# Mutational analysis of a nanobody designed against UPF0102 protein XU08_C0002G0095

The target was UPF0102 protein XU08_C0002G0095 from Katanobacteria.

Target sequence: MDIGSYGENLARKFLEKKGFKLIEKNFKTPRWGEIDLVMRDGDTLVFVEVKTRSGSAAMLYGGPLGSINYHKMKSIQRAAQFFISSKNLNQEAARLDAVSIIVPDTGEPEIEHFPSISKL

Starting nanobody, numbered sequentially: QVQLVESGGGLVQAGGSLRLSCAASGFTFSDNFMGWYRQAPGKQRELVAAINSDGITAYADFVKGRFTISRGNAKNTVYLQMNSLSVEDTAVYYCATLVITADGNYARLYWGQGTQVTVSS

The predicted pose of the binder on its target:
Amino acid sequence: MDIGSYGENLARKFLEKKGFKLIEKNFKTPRWGEIDLVMRDGDTLVFVEVKTRSGSAAMLYGGPLGSINYHKMKSIQRAAQFFISSKNLNQEAARLDAVSIIVPDTGEPEIEHFPSISKL
Amino acid sequence: QVQLVESGGGLVQAGGSLRLSCAASGFTFSDNFMGWYRQAPGKQRELVAAINSDGITAYADFVKGRFTISRGNAKNTVYLQMNSLSVEDTAVYYCATLVITADGNYARLYWGQGTQVTVSS
């Protein structure tokens, strides 16, 4: 299991403990982008970007979410809109969240949830 | 008021072609996702083709290169060119748009009335 898949599993379990329900993992489109996790928080559809970094690499980029640039955000937004449209979801409350995971050389992973990092 | 009006459906022989059109009004056409969906009797409505505001397209696997979605922003119209039609393509075809509220926290899919496509063998 690579570090990305490990982080996605951690993020899913973490959000499930908060009461979220998993809808889909690794939703991929050929040209519209990808979504790491699609979850439901009550009636709200939540599109989750998972950022997993090693402890040493995390210090290079300034913050838990420092690598989510404009182009990545647009890609997530497009994929989310495609998800809603392709699944025939007529009316949806929805948001984009992020989960940061820092995997240390030793000890427990550090997990932080960032709700509503972008509008849909 | 969002309005979507499909046209161009009809009866066509297998192997033939049709061009569907959808006239849109009541929203900023150039900023919105546009899609074509279909519903065959006894089946769920399914996405056929989509085009976003950047002109990026997507197609269902069953299209297999036979259909082309395009948009004419000057005419507020989206098109579906359908070639090499088979009986399995028989369905009501719907135009749709996804409208997102100003606060960005709510999305709603709007539909047209549909146009019947019937492919005879």
């Amino acid at each position: 299991m690579d570090i990305g898949s490990y982080g996605e599993n951690l993020a899913r379990k973490f959000l499930e403990k908060k009461g979220f329900k998993l809808i889909e993992k690794n939703f991929k489109t050929p040209r519209w982008g990808e979504i790491d996790l699609v979850m439901r928080d009550g009636d709200t559809l939540v599109f989750v970007e998972v950022k997993t970094r090693s402890g040493s690499a995390a210090m290079l980029y300034g913050g838990p979410l420092g690598s989510i640039n404009y182009h990545k955000m647009k890609s997530i937004q497009r994929a989310a809109q495609f998800f809603i449209s392709s699944k025939n979801l007529n009316q949806e409350a929805a948001r984009l969240d992020a989960v940061s995971i820092i995997v240390p050389d030793t000890g427990e992973p550090e997990i932080e949830h960032f709700p509503s990092i972008s509008k849909l | 008021q969002v309005q979507l009006v499909e046209s161009g459906g009809g009866l066509v022989q297998a192997g033939g072609s049709l061009r569907l059109s959808c006239a849109a009004s009541g929203f900023t056409f150039s900023d919105n996702f546009m899609g074509w969906y279909r519903q065959a009797p006894g089946k769920q409505r399914e996405l056929v083709a989509a085009i976003n505001s950047d002109g990026i397209t997507a197609y269902a696997d069953f299209v297999k290169g036979r259909f082309t979605i395009s948009r004419g922003n000057a005419k507020n119209t989206v098109y579906l060119q359908m070639n090499s039609l088979s009986v399995e393509d028989t369905a009501v075809y719907y135009c749709a748009t996804l409208v997102i509220t100003a606060d960005g926290n709510y999305a709603r899919l709007y539909w047209g009335q549909g146009t019947q496509v019937t492919v005879s063998s």

All structures and effects on binding were computational predictions, and none was measured.

## 1. A58G

The predicted grip of the A58G mutant on the target loosened greatly. In CDR2, A58 had rested against target W32 and F82, and without it no reliable complex was obtained. Glycine probably sacrificed this packing while making the backbone more flexible.

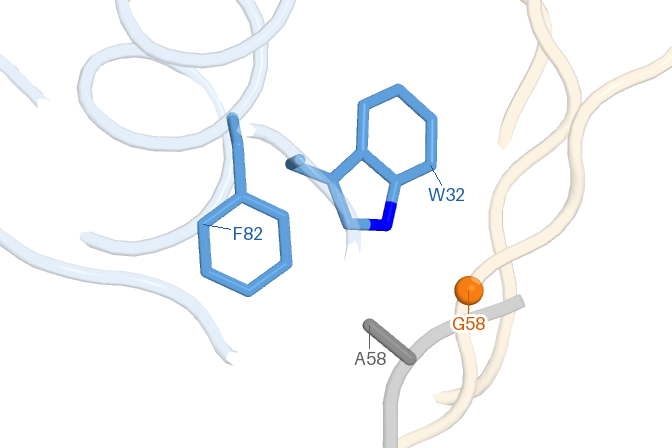
A58G beside target W32 and F82, with the old side chain gray, the new one orange and target residues blue. Only one of the repeated predictions is pictured each time, with dashes for its possible hydrogen bonds; the discussion ignores those that don't recur across predictions.

## 2. N52E, A58I, A107T

The binder carrying N52E, A58I and A107T fell far below the running best in predicted binding. N52 and A58 had touched target W32, and the backbone of A107 in CDR3 had paired with target E92. The mutant could not be placed confidently, so the cause remained unresolved.

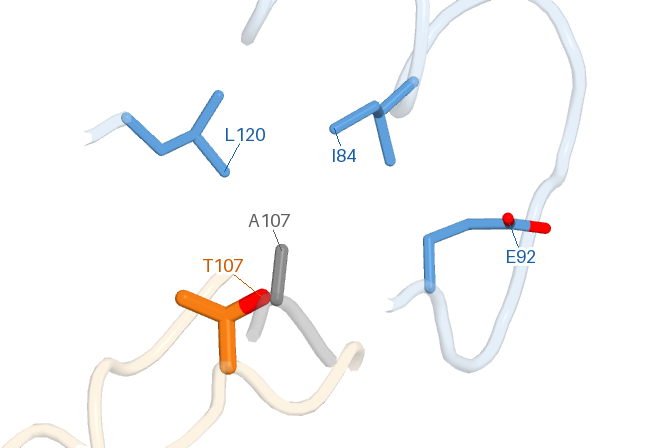
A107T overlaid on the earlier pose, with target I84, E92 and L120.

## 3. A58L, L98Y

Once A58L and L98Y were made, the binder was expected to grip far more loosely than the running best. No dependable pose emerged. The larger side chains may have crowded target W32 and F82, beside position 58, or target Q81, beside CDR3 position 98.

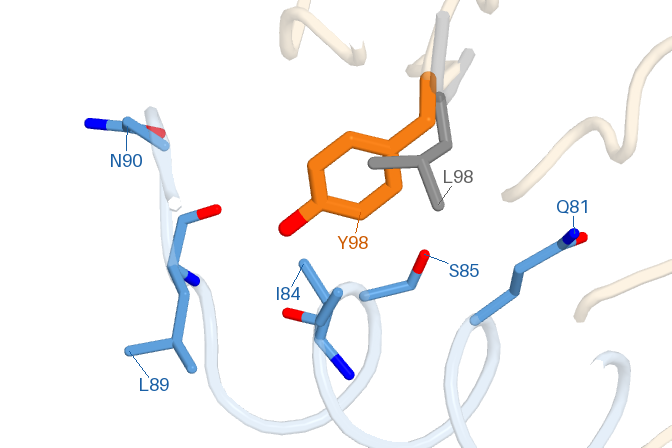
L98Y overlaid on the earlier pose, with target Q81, I84 and S85.

## 4. F33L, L98Y, G104A

With F33L, L98Y and G104A, the modelled grip weakened sharply. F33 in CDR1 had lain against target W32 and S85, and G104 in CDR3 had bonded to the backbone of target L120. The binding mode again became uncertain, casting suspicion on L98Y, which mutant 3 shared.

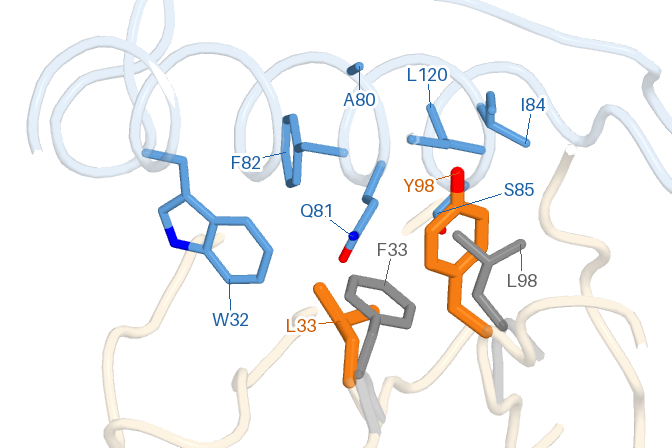
L98Y and F33L overlaid on the earlier pose, with target W32, Q81, I84 and S85.

## 5. F33M, N52F, Y106L

The mutant combining F33M, N52F and Y106L outperformed the running best in predicted binding and replaced it. F52 kept the contact with target W32 and also reached R78 and F82, while M33 exchanged target W32 for Q81. In CDR3, L106 retained only packing against target Q91, losing the tyrosine's hydrogen bond. Broader aromatic coverage at position 52 plausibly outweighed the losses, although no mutation was isolated.

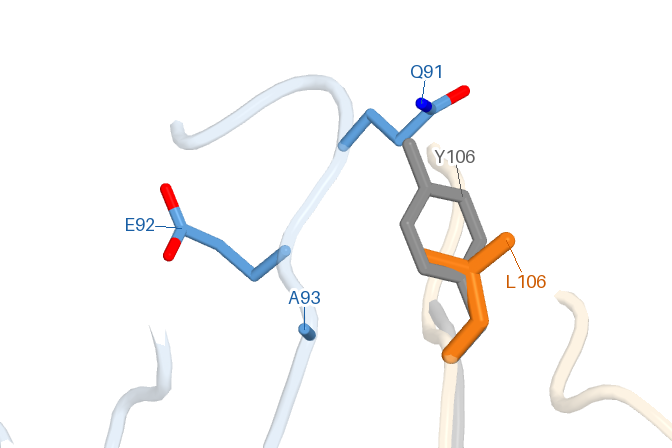
Y106L with target Q91, E92 and A93.

## 6. I56D, A107V

After I56D and A107V, the binder was predicted to hold more loosely than the running best. In CDR2, D56 traded packing on target W32 and R78 for a salt bridge to R31. V107 added contact with target I84, but binder L98 lost its own, suggesting competition for that surface.

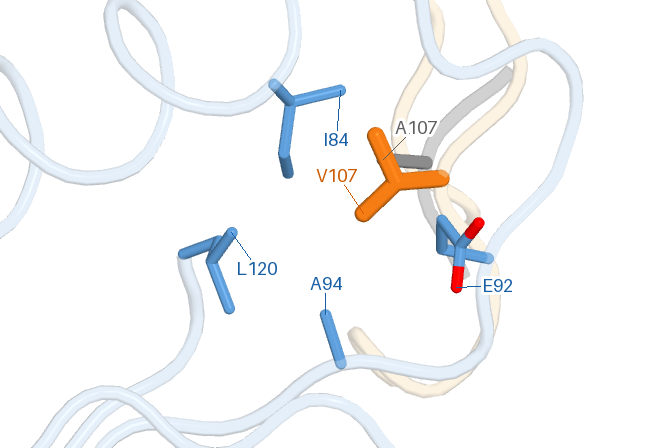
A107V with target I84, E92, A94 and L120.

## 7. I56D, T57A

The computed grip of the I56D, T57A mutant tightened, and both mutations were carried forward. D56 now formed salt bridges to target R31 and R78 and a hydrogen bond to W32. The backbone bond from position 57 moved from target W32 to R31. Aspartate suits this basic patch, but the contrast with mutant 6 implied that the accompanying mutation mattered.

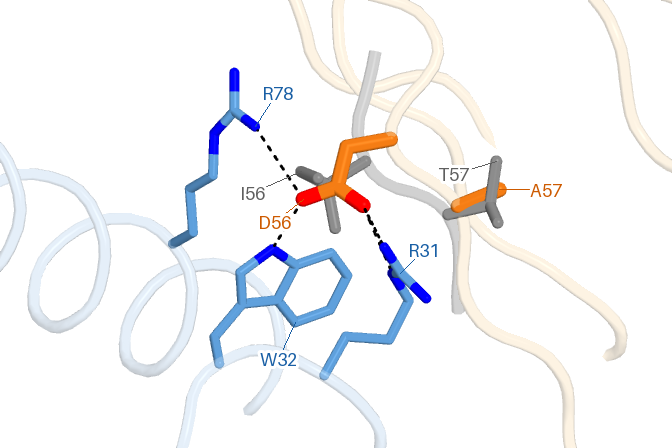
I56D and T57A with target R31, W32 and R78.

## 8. L98N, N105D, A107F

The binder bearing L98N, N105D and A107F greatly underperformed the running best in modelled binding. N98 replaced packing on target Q81 and I84 with a hydrogen bond to S85. D105 gained a salt bridge to target K119, and F107 lay against target I84, A94 and L120. Backbone pairing with target N90, A94 and L120 disappeared, however, and the new contacts apparently could not compensate.

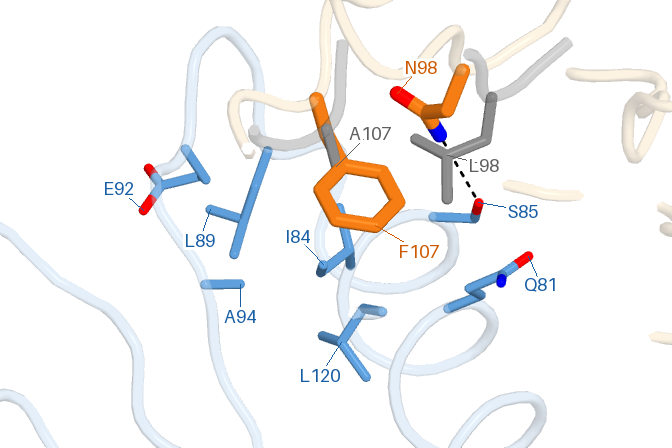
A107F and L98N with target Q81, I84, S85, A94 and L120.

## 9. T101N

Once T101N was made, the binder was expected to grip more tightly, and it became the running best. Neither residue at this CDR3 position contacted the target steadily. Binder M33 gained packing against target Q81 and F82, so the effect may have been indirect, perhaps through loop shape.

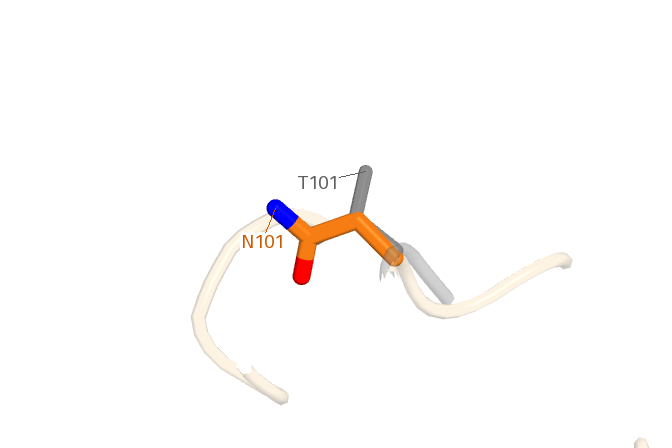
T101N, with no target residue close enough to be drawn.

## 10. L98Y

With L98Y alone, the predicted grip loosened greatly. Tyrosine kept the contact with target I84, reached S85 and L89, and hydrogen-bonded to the L89 backbone. Both it and binder M33 lost packing on target Q81, and binder D54 lost its salt bridge to target K74. The ring probably fitted only by disturbing the surrounding interface.

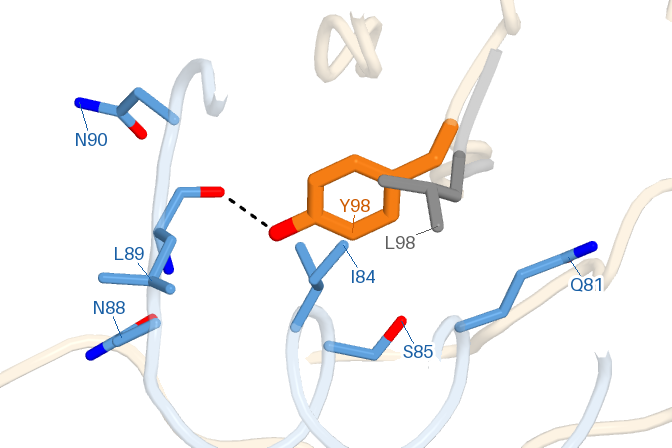
L98Y with target Q81, I84, S85 and L89.

## 11. F52W

The F52W mutant roughly matched the running best in predicted binding and was not retained. Tryptophan still covered target W32 and R78, adding contact with F82 and a hydrogen bond to Q81. These gains may have been offset, because binder D31 lost its salt bridge to target R78 and binder M33 released target Q81.

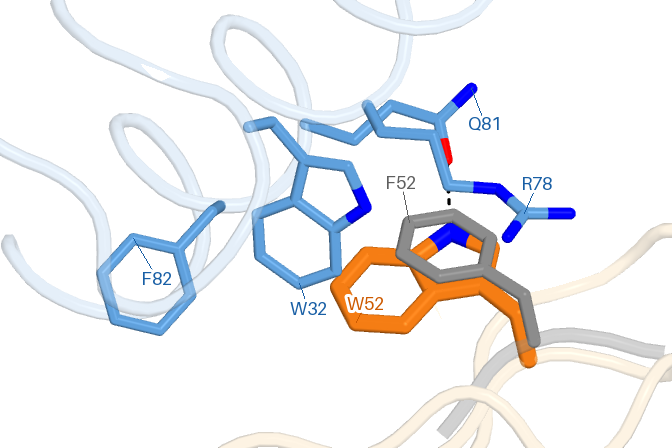
F52W with target W32, R78, Q81 and F82.

## 12. I100W

Following I100W, the binder was computed to hold far more loosely than the running best. In CDR3, I100 had sat against target Q81 and L120, whereas tryptophan met target Q77, A80 and L96 in a shifted pose. Binder D31 lost its salt bridge as well. The indole was presumably too large for the original site.

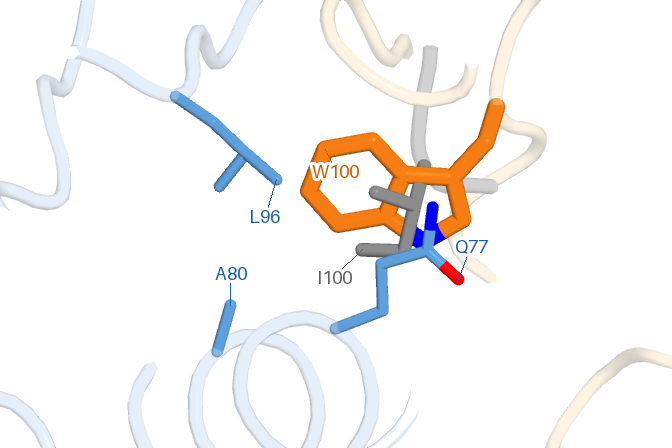
I100W with target Q77, A80 and L96, the old binder overlaid on the new pose.

## 13. D31Y, L98Q, G104E

The modelled grip of the D31Y, L98Q, G104E mutant slackened severely. In CDR1, Y31 lost the salt bridge to target R78, while E104 lost the backbone bond to target L120. Q98 hydrogen-bonded to target Q81 and S85 but left I84. Any of these losses could have contributed.

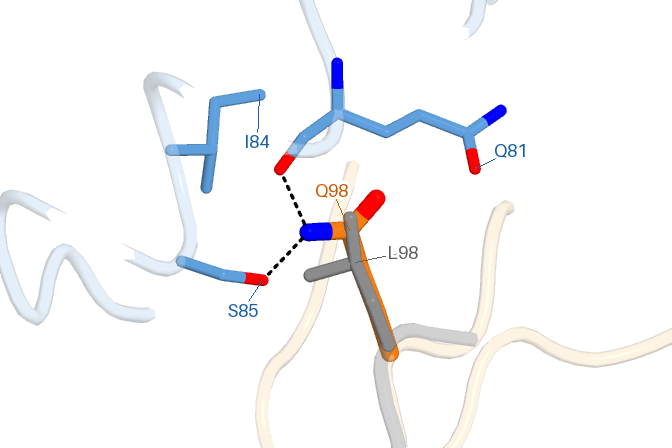
L98Q with target Q81, I84 and S85.

## 14. N32L, D56V, L98N

The binder with N32L, D56V and L98N trailed far behind the running best in predicted binding. No reliable pose was found. N32 in CDR1 had only grazed target Q81, so likelier causes were removal of the charge facing target R31 and R78, or of the leucine against target I84.

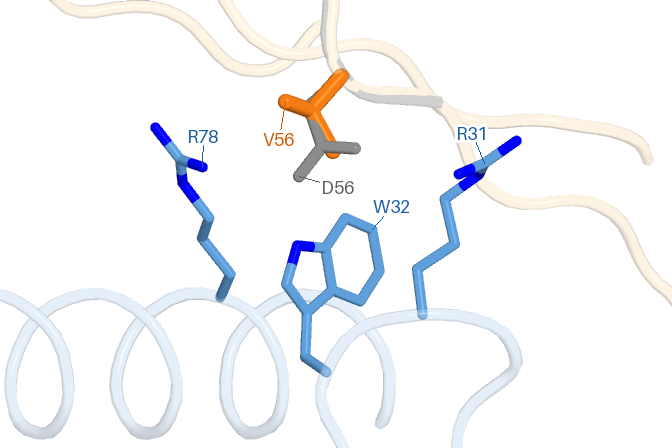
D56V with target R31, W32 and R78.

## 15. G104D

Once G104D was made, the binder was expected to grip more loosely than the running best. Aspartate gave up the backbone bond to target L120 and merely brushed A93, while binder A102 lost its bond to target K119. Glycine may permit a loop conformation that residues with side chains disfavor, consistent with mutant 13.

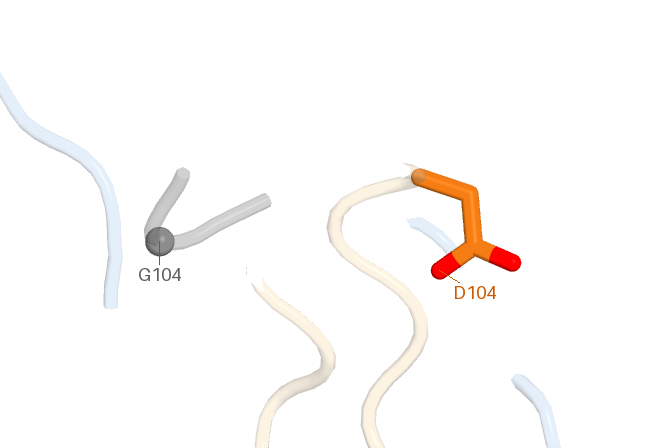
G104D, the old binder overlaid on the new pose, with no target residue near enough to be drawn.

## 16. D31F, A58L

With D31F and A58L, the predicted grip weakened greatly. F31 made no steady contact in place of the salt bridge to target R78. L58 kept target P30, R31 and W32 and added F82, but binder M33 lost target Q81 and F82. Lost charge pairing and crowding were both plausible causes.

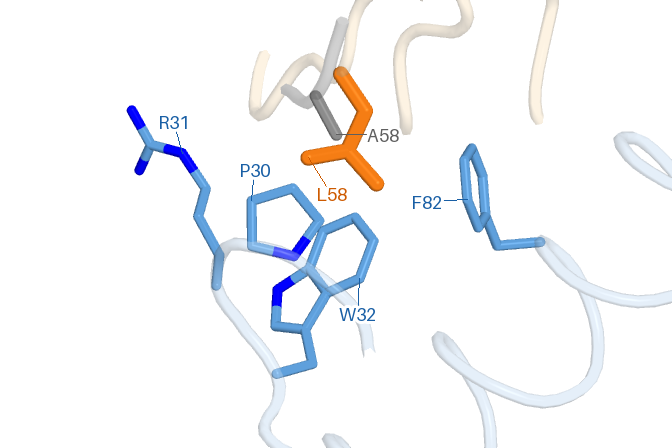
A58L with target P30, R31, W32 and F82.

## 17. A50G, I100L, D103Y

The mutant carrying A50G, I100L and D103Y underperformed the running best in computed binding. L100 kept target L120 but lost Q81, and G50 in CDR2 gave up a faint contact with target F82. In CDR3, Y103 only skimmed target K119, as aspartate had. Poorer packing on the target helix may have been responsible.

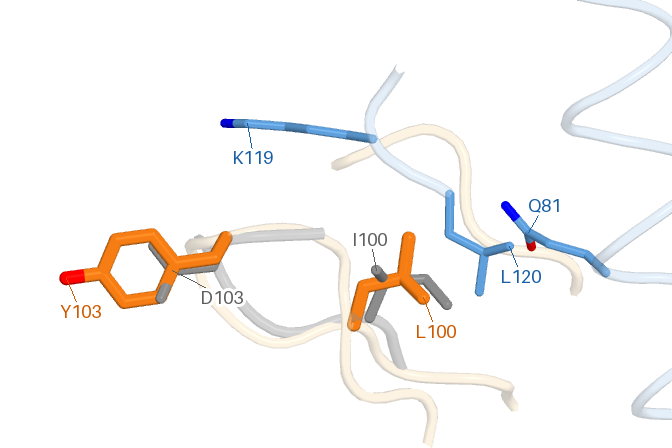
I100L and D103Y with target Q81, K119 and L120.

## Final design and target preferences

The best design was mutant 9, which carried F33M, N52F, I56D, T57A, T101N and Y106L. Its interface was confidently modelled, and its predicted binding far exceeded that of the starting nanobody.

Final sequence: QVQLVESGGGLVQAGGSLRLSCAASGFTFSDNMMGWYRQAPGKQRELVAAIFSDGDAAYADFVKGRFTISRGNAKNTVYLQMNSLSVEDTAVYYCATLVINADGNLARLYWGQGTQVTVSS

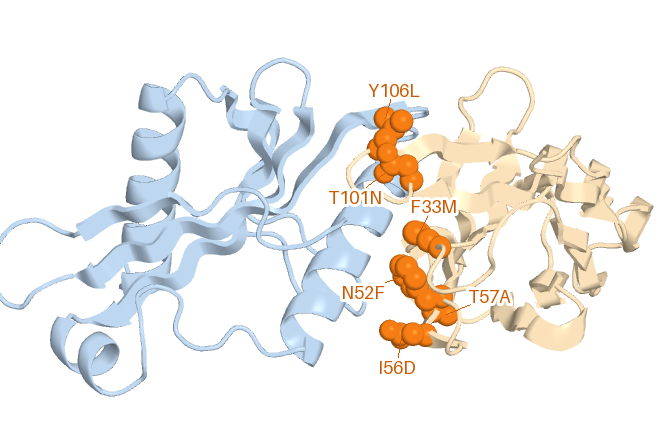
The final complex, with the target pale blue, the binder pale orange and side chains differing from the start as orange spheres.

The predictions favored a binder with aspartates at positions 31, 54 and 56, facing the basic patch of target R31, K74 and R78. They also favored an aromatic residue at 52 against target W32, with tryptophan no better than phenylalanine. Moderately sized nonpolar residues (M33, L98 and I100) covered the target helix from Q81 to S85, supported by framework Y37 and L47. Alanine was preferred at 58, although larger residues were tested only alongside other mutations.

In CDR3, the predictions favored glycine at 104, asparagine at 101 and intact backbone pairing with target N90, E92, A94 and L120. They disfavored glycine at 58, bulky rings at 98 or 100 and acidic residues at 104, as well as combinations that removed D31 or made position 98 polar. New local contacts seldom improved predicted binding when they came at the cost of established salt bridges, helix packing or backbone bonds.